User: The target is a GIY-YIG domain-containing protein from Bacillota.

Target sequence: MRIFFFLGASGLFYVYIVECKDGTLYTGWTVDIEKRLTAHNRGKGAKYTRSRFPVVLKYLEQVASKPEAFQREYSIKQLTREQKYQLIAQSKSDQLT

Starting antibody Fv, with heavy (HC) and light (LC) chains each numbered sequentially: VH: QVQLQESGPGLVKPSETLSLTCTVSGFSVGFDDWHWVRQAPGKGLEWLGVINNGGGTSYNTPFTSRLTISVDTSKNQFSLKLSSVTAADTAVYYCARLYPSFGAHWGQGTLVTVSS VL: EIVLTQSPDFQSVTPKEKVTITCRASQSIELALHWYQQKPDQSPKLLIKHASQSASGIPSRFSGSGSGTDFTLTINSLEAEDAATYYCQQSFVLPYTFGQGTKLEIK

This is the structural model for those sequences.
């Protein structure tokens, strides 16, 4: 699944959820998910995750533009913890079918 | 799998309100954005509006005064009301999930005819 | 609002030929352009997402390219079942908009 040199598809964006060391969830977006996860896990990510690494990727989606990434990140951030876990579970079911 | 199904009257009189419901199965209506799109006979696709997972709505400019989209999470449904209809509102109406990351999902469409 | 202009509006084609349909956006929409196929009396079906990514289950003869303002749908070796109307759609900003459609018929 992962590659050492990951060039994100040109012009694509990623919206993601990580589970932090303390079990809380953090939502973000990036153009390079590998570099972003590495930053989180070196304590050089977002302010929220700097005291809560290591983090584990739980959710990832591709979007085709920066406005879509901002909108999707905002929408996911409005979900409760339980709703985020339901989203994670539903997305895995959609991938299997 | 996610499935969408439109329901509602197929005939509406001019000046009255067109009312449709989309029933969603296989996914919670509360976790995504839900769209209405229509297609007049022999014409192209026209985006009407969307309701987001927070209940906020956005309507295509010609419809801002006549269109209401709402959601009922207890029934896993979302709905369209279009007031003051005319013959120009005769179309096939589709409910849709237009989020490409999960693929697009469309209902089968329902023809609504506006006629005396 | 972003206007999408397709070309051509209509094309009558012979099976096995290569077909190219273009979609031009009135401003840059990056890669937020999607292609749909619609057969008579059916709902639209997603063919290509994010300008160039094939949707699940779509035959390899369908491909998409482009970014920014100019986009192309290509059908290599057209088959009779490909007779349909094709629409581009942008998801860059609300309101979402569709191209006017391109109808393909088989000679």
């Amino acid at each position: 699944m992962r590659i050492f040199f990951f060039l994100g598809a040109s012009g694509l964006f990623y919206v993601y959820i990580v589970e932090c060391k303390d079990g809380t969830l953090y939502t973000g977006w990036t153009v390079d998910i590998e570099k972003r996860l590495t930053a989180h896990n070196r304590g050089k990510g977002a302010k929220y995750t700097r005291s809560r690494f290591p983090v584990v990727l739980k959710y990832l989606e591709q979007v085709a533009s920066k406005p879509e990434a901002f909108q999707r990140e905002y929408s996911i951030k409005q979900l409760t913890r339980e709703q985020k876990y339901q989203l994670i579970a539903q997305s895995k079911s959609d991938q299997l079918t | 799998q996610v499935q969408l199904q439109e329901s509602g009257p197929g005939l509406v009189k001019p000046s009255e309100t067109l009312s449709l419901t989309c029933t969603v199965s296989g996914f919670s209506v509360g976790f995504d954005d839900w769209h209405w799109v229509r297609q007049a006979p022999g014409k192209g696709l026209e985006w009407l509006g969307v309701i987001n997972n927070g209940g906020g709505t956005s309507y295509n400019t010609p419809f801002t005064s006549r269109l209401t989209i709402s959601v009922d999470t207890s029934k896993n449904q979302f709905s369209l009301k279009l007031s003051s209809v005319t013959a120009a509102d005769t179309a096939v109406y589709y409910c849709a999930r237009l989020y490409p990351s999960f693929g697009a999902h469309w209902g089968q469409g329902t023809l609504v005819t506006v006629s005396s | 609002e972003i206007v999408l202009t397709q070309s051509p509006d209509f094309q009558s084609v012979t099976p096995k030929e290569k077909v190219t349909i273009t979609c031009r956006a009135s401003q840059s929409i990056e890669l937020a352009l999607h292609w749909y196929q619609q057969k008579p009396d059916q709902s639209p079906k997603l063919l290509i997402k994010h300008a160039s990514q094939s949707a699940s289950g779509i035959p390899s003869r369908f491909s998409g390219s482009g970014s920014g303002t100019d986009f192309t749908l290509t059908i290599n070796s057209l088959e009779a079942e490909d007779a349909a109307t094709y629409y581009c759609q942008q998801s860059f900003v609300l309101p979402y908009t569709f191209g006017q459609g391109t109808k393909l018929e088989i000679k």

Expert: All structures and binding effects discussed here are predictions, and none is measured.

User: What does HC Y99H do?

Expert: HC Tyr99, in CDR-H3, hydrogen-bonds to target Glu61 and Arg72 and rests against both and Val63. The mutation is predicted to be neutral, so the starting design remains the current lead. Histidine keeps only a contact with Glu61, while HC Pro100 and HC Ser101 pick up target Val63 and Glu61, respectively, which may offset the losses.

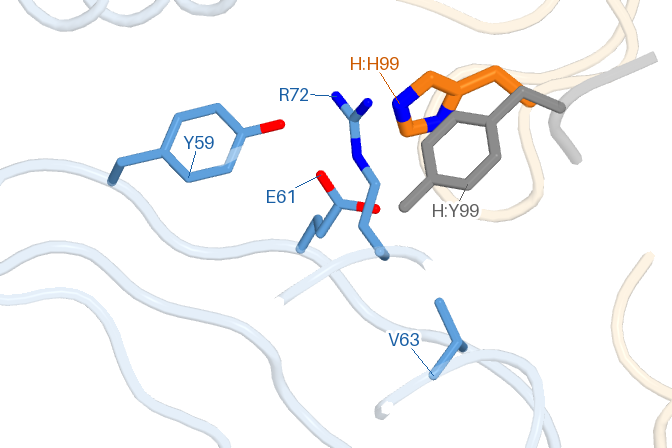
HC Y99H, with the old side chain gray, the new one orange, and target Tyr59, Glu61, Val63 and Arg72 blue. Throughout, dashed lines are the polar contacts of just the one model drawn; only those that persist from model to model count as bonds in the text.

User: What about HC Y99F + LC S91N?

Expert: This removes the same tyrosine's hydroxyl and replaces LC Ser91, a CDR-L3 residue hydrogen-bonded to target Glu68. The mutant ranks worse. Its pose is too uncertain for contacts to be read. Disturbing two polar sites together may be costly, but neither mutation can be blamed alone.

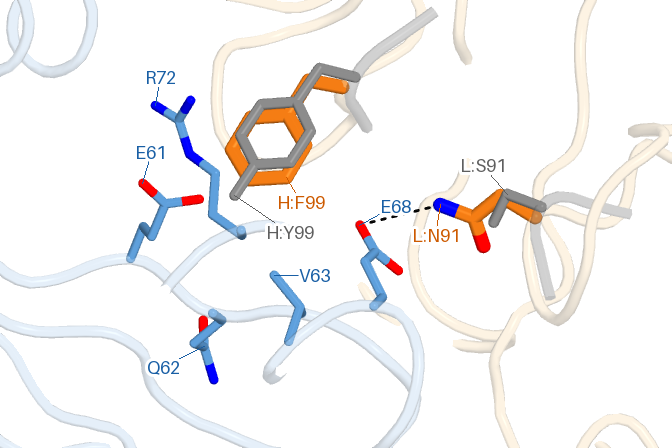
HC Y99F + LC S91N near target Glu61, Val63, Glu68 and Arg72.

User: And HC N53D?

Expert: HC Asn53, in CDR-H2, lies against target Ser75 and hydrogen-bonds to its backbone. The mutant scores below the current lead. No reliable pose emerges, so any explanation is tentative: aspartate lacks the amide's hydrogen-bond donor, and its charge may be unwelcome near target Leu79.

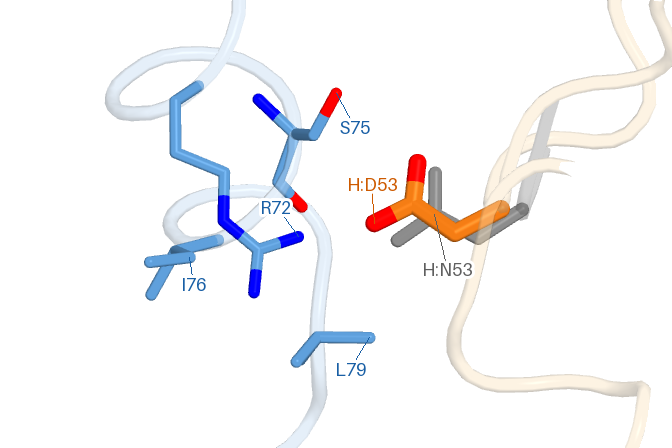
HC N53D, overlaid on the earlier design's pose, with target Arg72, Ser75, Ile76 and Leu79.

User: How does HC Y99R fare?

Expert: It puts a positive charge where tyrosine meets target Glu61, Val63 and Arg72. The mutant ranks far better and becomes the current lead. Arginine forms salt bridges with target Glu61 and Glu68, which probably outweigh the nearby like charge of Arg72. Elsewhere, HC Ser28 gains a hydrogen bond to target Gln90, while LC Ser91 loses its bond to Glu68.

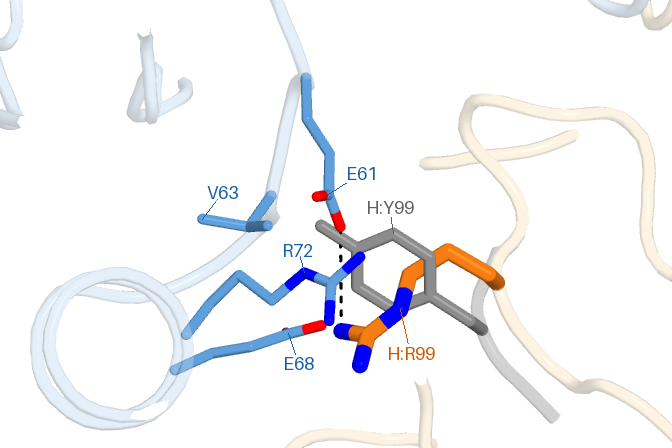
HC Y99R among target Glu61, Val63, Glu68 and Arg72.

User: With that arginine in place, what does HC D32I do?

Expert: HC Asp32, in CDR-H1, forms a salt bridge with target Arg72. The mutant scores level with the current lead and is not kept. Isoleucine leans on Arg72 instead, while HC Arg99 loses some packing. The salt bridge seems dispensable, perhaps because nonpolar contact with the long arginine side chain can substitute.

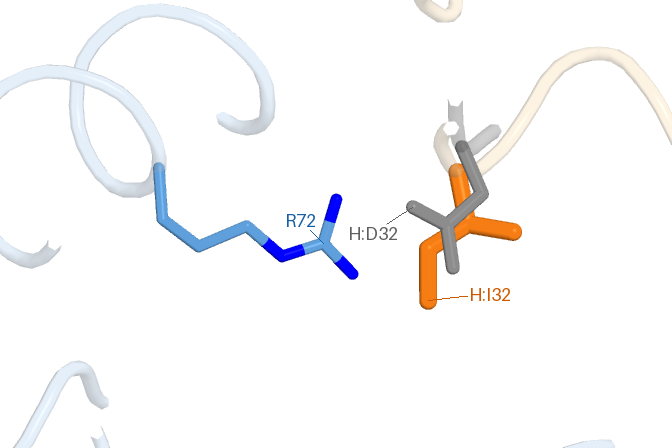
HC D32I beside target Arg72.

User: What happens with HC S101N?

Expert: HC Ser101, in CDR-H3, touches target Gln62 and hydrogen-bonds to its backbone. The ranking is essentially unchanged, and serine stays. Asparagine preserves both interactions and adds packing against target Glu61, as HC Arg99 loses its own. Either small polar residue appears able to supply the backbone bond.

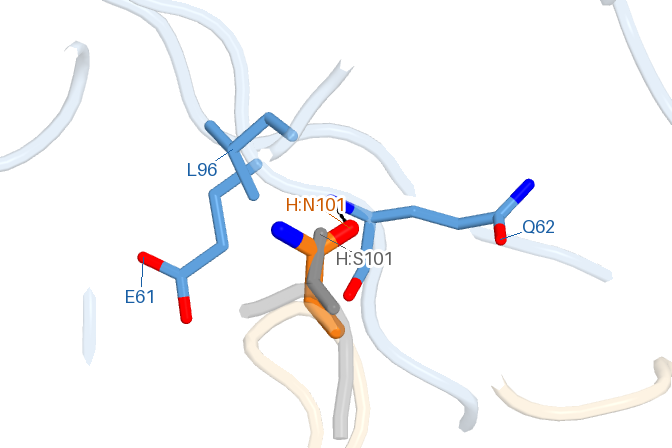
HC S101N with target Glu61, Gln62 and Leu96.

User: And HC G26S?

Expert: HC Gly26, in CDR-H1, only grazes target Gln90. The mutation is predicted to be neutral and is not carried forward. Serine is just as marginal a contact, so the position probably lies too far out for a small side chain to matter.

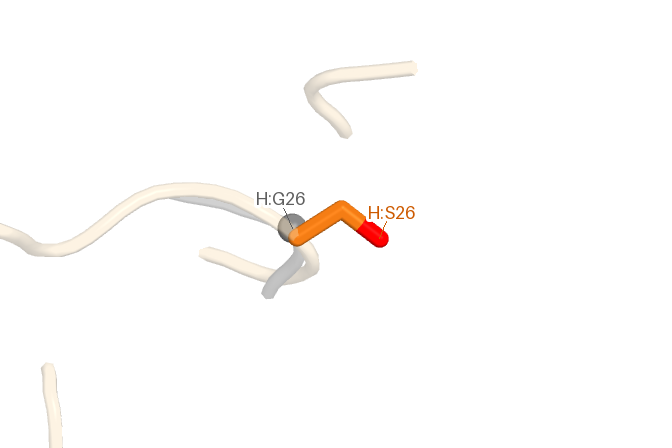
HC G26S, with no target residue near enough to be drawn.

User: What about HC D32E?

Expert: This lengthens the acidic side chain paired with target Arg72 by one carbon. The modelled interface deteriorates. The salt bridge survives and the light chain gains contacts, but CDR-H1 loosens: HC Phe27 leaves target Leu87, HC Ser28 loses a hydrogen bond to target Gln90, and the HC Phe31 backbone loses one to Arg72. Accommodating the extra length may displace the loop.

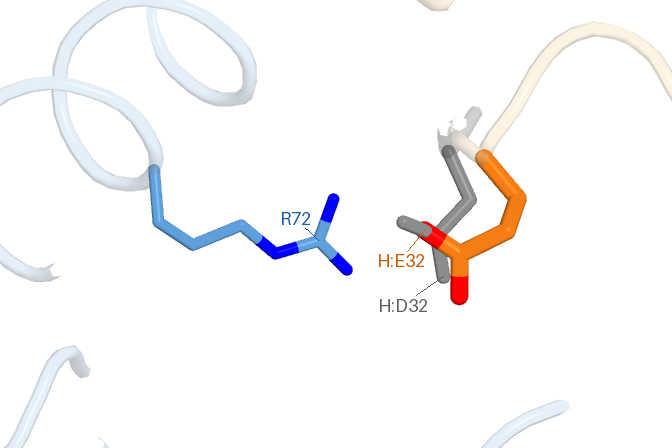
HC D32E next to target Arg72.

User: How does HC S28K compare?

Expert: HC Ser28, in CDR-H1, hydrogen-bonds to target Gln90 through both backbone and side chain. The mutant ranks worse than the current lead. Lysine retains only the backbone bond, and HC Arg99 loses its salt bridge to target Glu68. A short hydroxyl probably meets Gln90 more readily than a long, flexible amine.

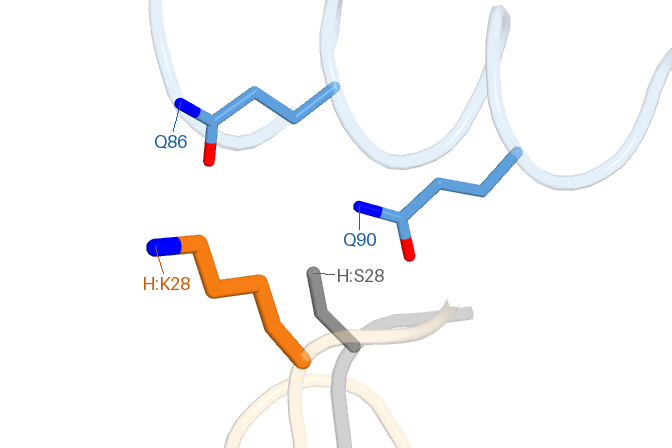
HC S28K with target Gln86 and Gln90.

User: What does HC F102H + LC L31Y do?

Expert: HC Phe102, in CDR-H3, nestles among target Tyr59, Glu61, Ser91, Asp94 and Gln95. LC Leu31, in CDR-L1, covers target Gly11 and Leu12. The pair is predicted to destabilize the complex. Histidine contacts only Tyr59, albeit with a hydrogen bond, and the new tyrosine shifts to target Ser10. Lost packing is a plausible cause, though the two effects cannot be separated.

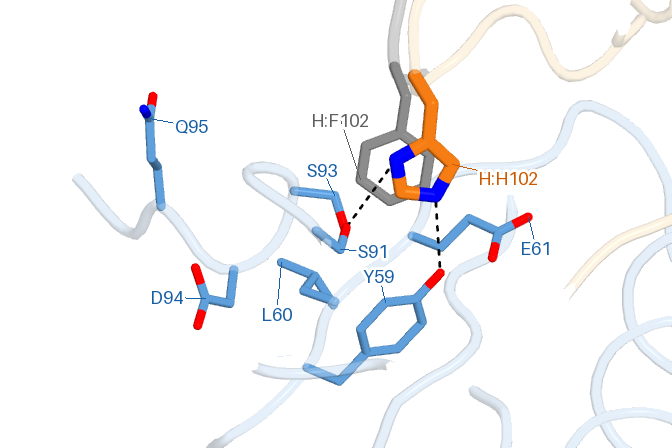
HC F102H with target Tyr59, Glu61, Ser91, Asp94 and Gln95.

User: And HC N53I + LC F92Y?

Expert: In the current lead, HC Asn53 hydrogen-bonds to the backbone and side chain of target Ser75, and LC Phe92, in CDR-L3, touches target Ser65. The modelled interface improves, and both mutations are carried forward. Isoleucine sits against target Ser75 and Leu79, with a backbone hydrogen bond to Gln78, while tyrosine spans target Ser65 and Pro67. LC Glu30 and LC Leu31 gain hydrogen bonds to the backbones of target Lys66 and Ala64, respectively, although HC Arg99 loses its bridge to Glu68. Added nonpolar contact and a better-seated CDR-L1 may explain the gain, which belongs to the pair jointly.

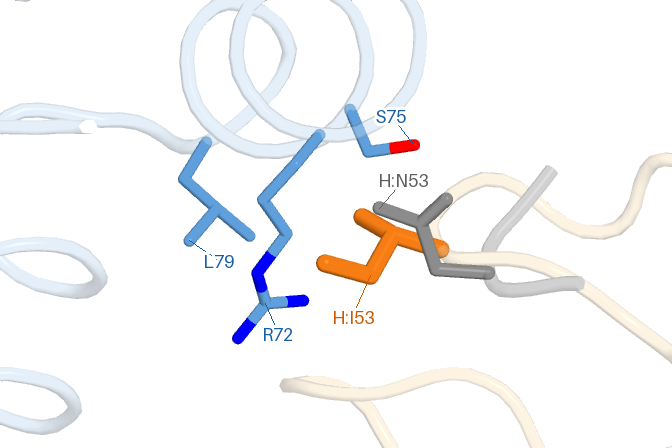
HC N53I near target Arg72, Ser75 and Leu79.

User: What happens with HC S101L?

Expert: HC Ser101 still hydrogen-bonds to the backbone of target Gln62. The mutant scores far below the current lead. Leucine touches target Glu61, but its side chain cannot make that bond, and HC Phe102 loses contact with target Tyr59 and Glu61. Since asparagine is tolerated in an earlier background, the likely problem is a missing polar group combined with bulk that disturbs the neighbour.

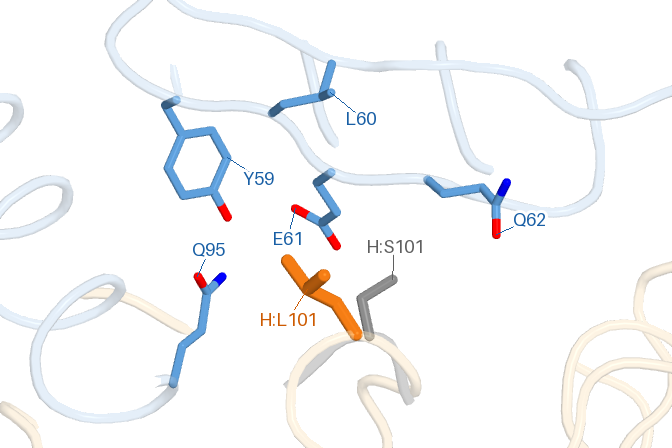
HC S101L with target Tyr59, Glu61, Gln62 and Gln95.

User: How about LC L31I?

Expert: LC Leu31 now lies against target Gly11, Leu12 and Ala64, with a backbone-to-backbone hydrogen bond to Ala64. The mutation is predicted to be deleterious. Isoleucine touches the same residues, but that bond disappears, as does the one from LC Glu30 to target Lys66. Branching close to the main chain may hold the loop slightly out of position.

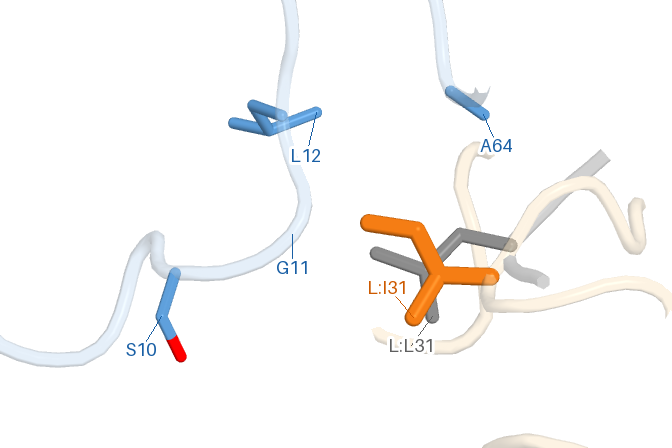
LC L31I beside target Ser10, Gly11, Leu12 and Ala64.

User: What does HC F31Y do?

Expert: HC Phe31, in CDR-H1, contacts target Leu79, Gln83, Gln86, Leu87 and Gln90. The mutant ranks about the same, leaving the current lead in place. Tyrosine keeps the glutamine contacts and gives up the leucines. Its hydroxyl finds no hydrogen bond to the target and seems to add little.

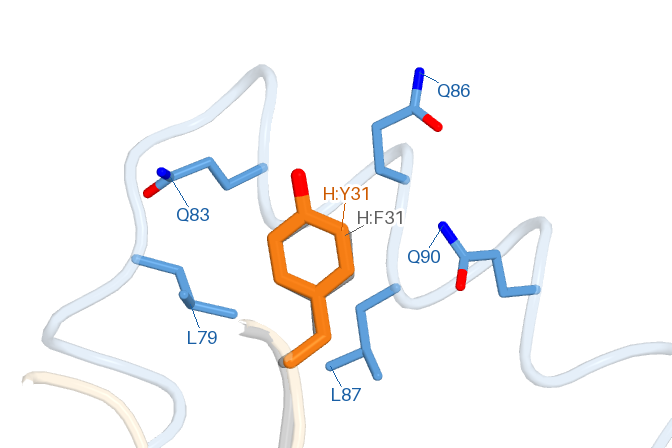
HC F31Y among target Leu79, Gln83, Gln86, Leu87 and Gln90.

User: And HC F31L?

Expert: This replaces the ring on that same patch of leucines and glutamines with a smaller aliphatic side chain. The mutation is predicted to be beneficial and joins the current lead. Leucine keeps target Leu79, Gln83 and Gln86 and gains no new partner, so the contacts do not explain the improvement.

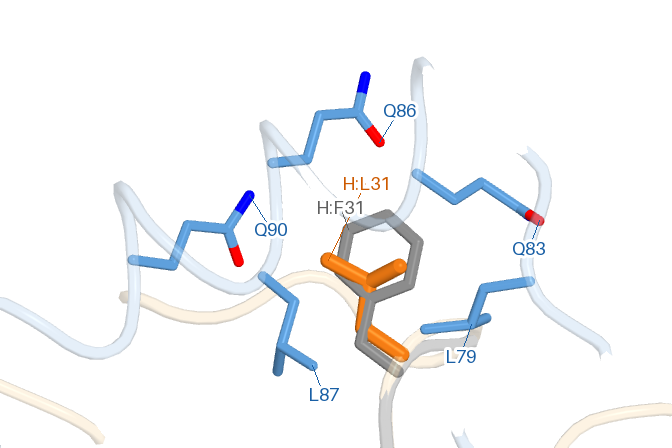
HC F31L among target Leu79, Gln83, Gln86, Leu87 and Gln90.

User: Which design ranks best overall?

Expert: The one carrying HC F31L + HC N53I + HC Y99R + LC F92Y. It ranks far better than the start, and its interface is predicted with confidence.

Final sequences: VH: QVQLQESGPGLVKPSETLSLTCTVSGFSVGLDDWHWVRQAPGKGLEWLGVINIGGGTSYNTPFTSRLTISVDTSKNQFSLKLSSVTAADTAVYYCARLRPSFGAHWGQGTLVTVSS VL: EIVLTQSPDFQSVTPKEKVTITCRASQSIELALHWYQQKPDQSPKLLIKHASQSASGIPSRFSGSGSGTDFTLTINSLEAEDAATYYCQQSYVLPYTFGQGTKLEIK

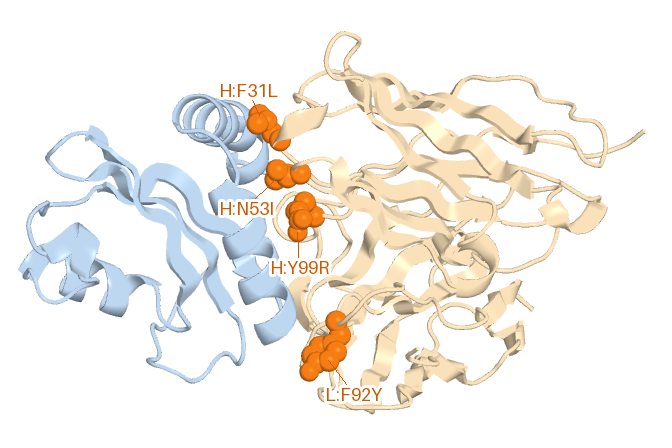
The whole final complex, with the target pale blue, the binder pale orange and side chains that differ from the start as orange spheres.

User: What does this target want from a binder?

Expert: The predictions most clearly favor arginine at HC 99, facing target Glu61. That salt bridge persists in the final model, whereas the one to Glu68 does not. Nearby, they favor a small polar residue at HC 101 to bond with the backbone of target Gln62. HC Phe102 packs broadly around target Tyr59 and HC Arg97 pairs with target Asp94, though neither is varied alone.

Around target Leu79, the predictions favor aliphatic side chains: leucine at HC 31 and isoleucine at HC 53, the latter supported only together with LC Tyr92 against target Ser65 and Pro67. They also favor keeping HC Ser28 for target Gln90 and LC Leu31 for target Gly11, Leu12 and Ala64. HC 32 accepts aspartate or isoleucine, and HC 26 glycine or serine.

They disfavor leucine at HC 101 above all, along with lysine at HC 28 and aspartate at HC 53. Even conservative swaps, glutamate at HC 32 or isoleucine at LC 31, score below their parents, apparently because keeping a side chain's contacts is not enough when the surrounding loop loses its hydrogen bonds to the target.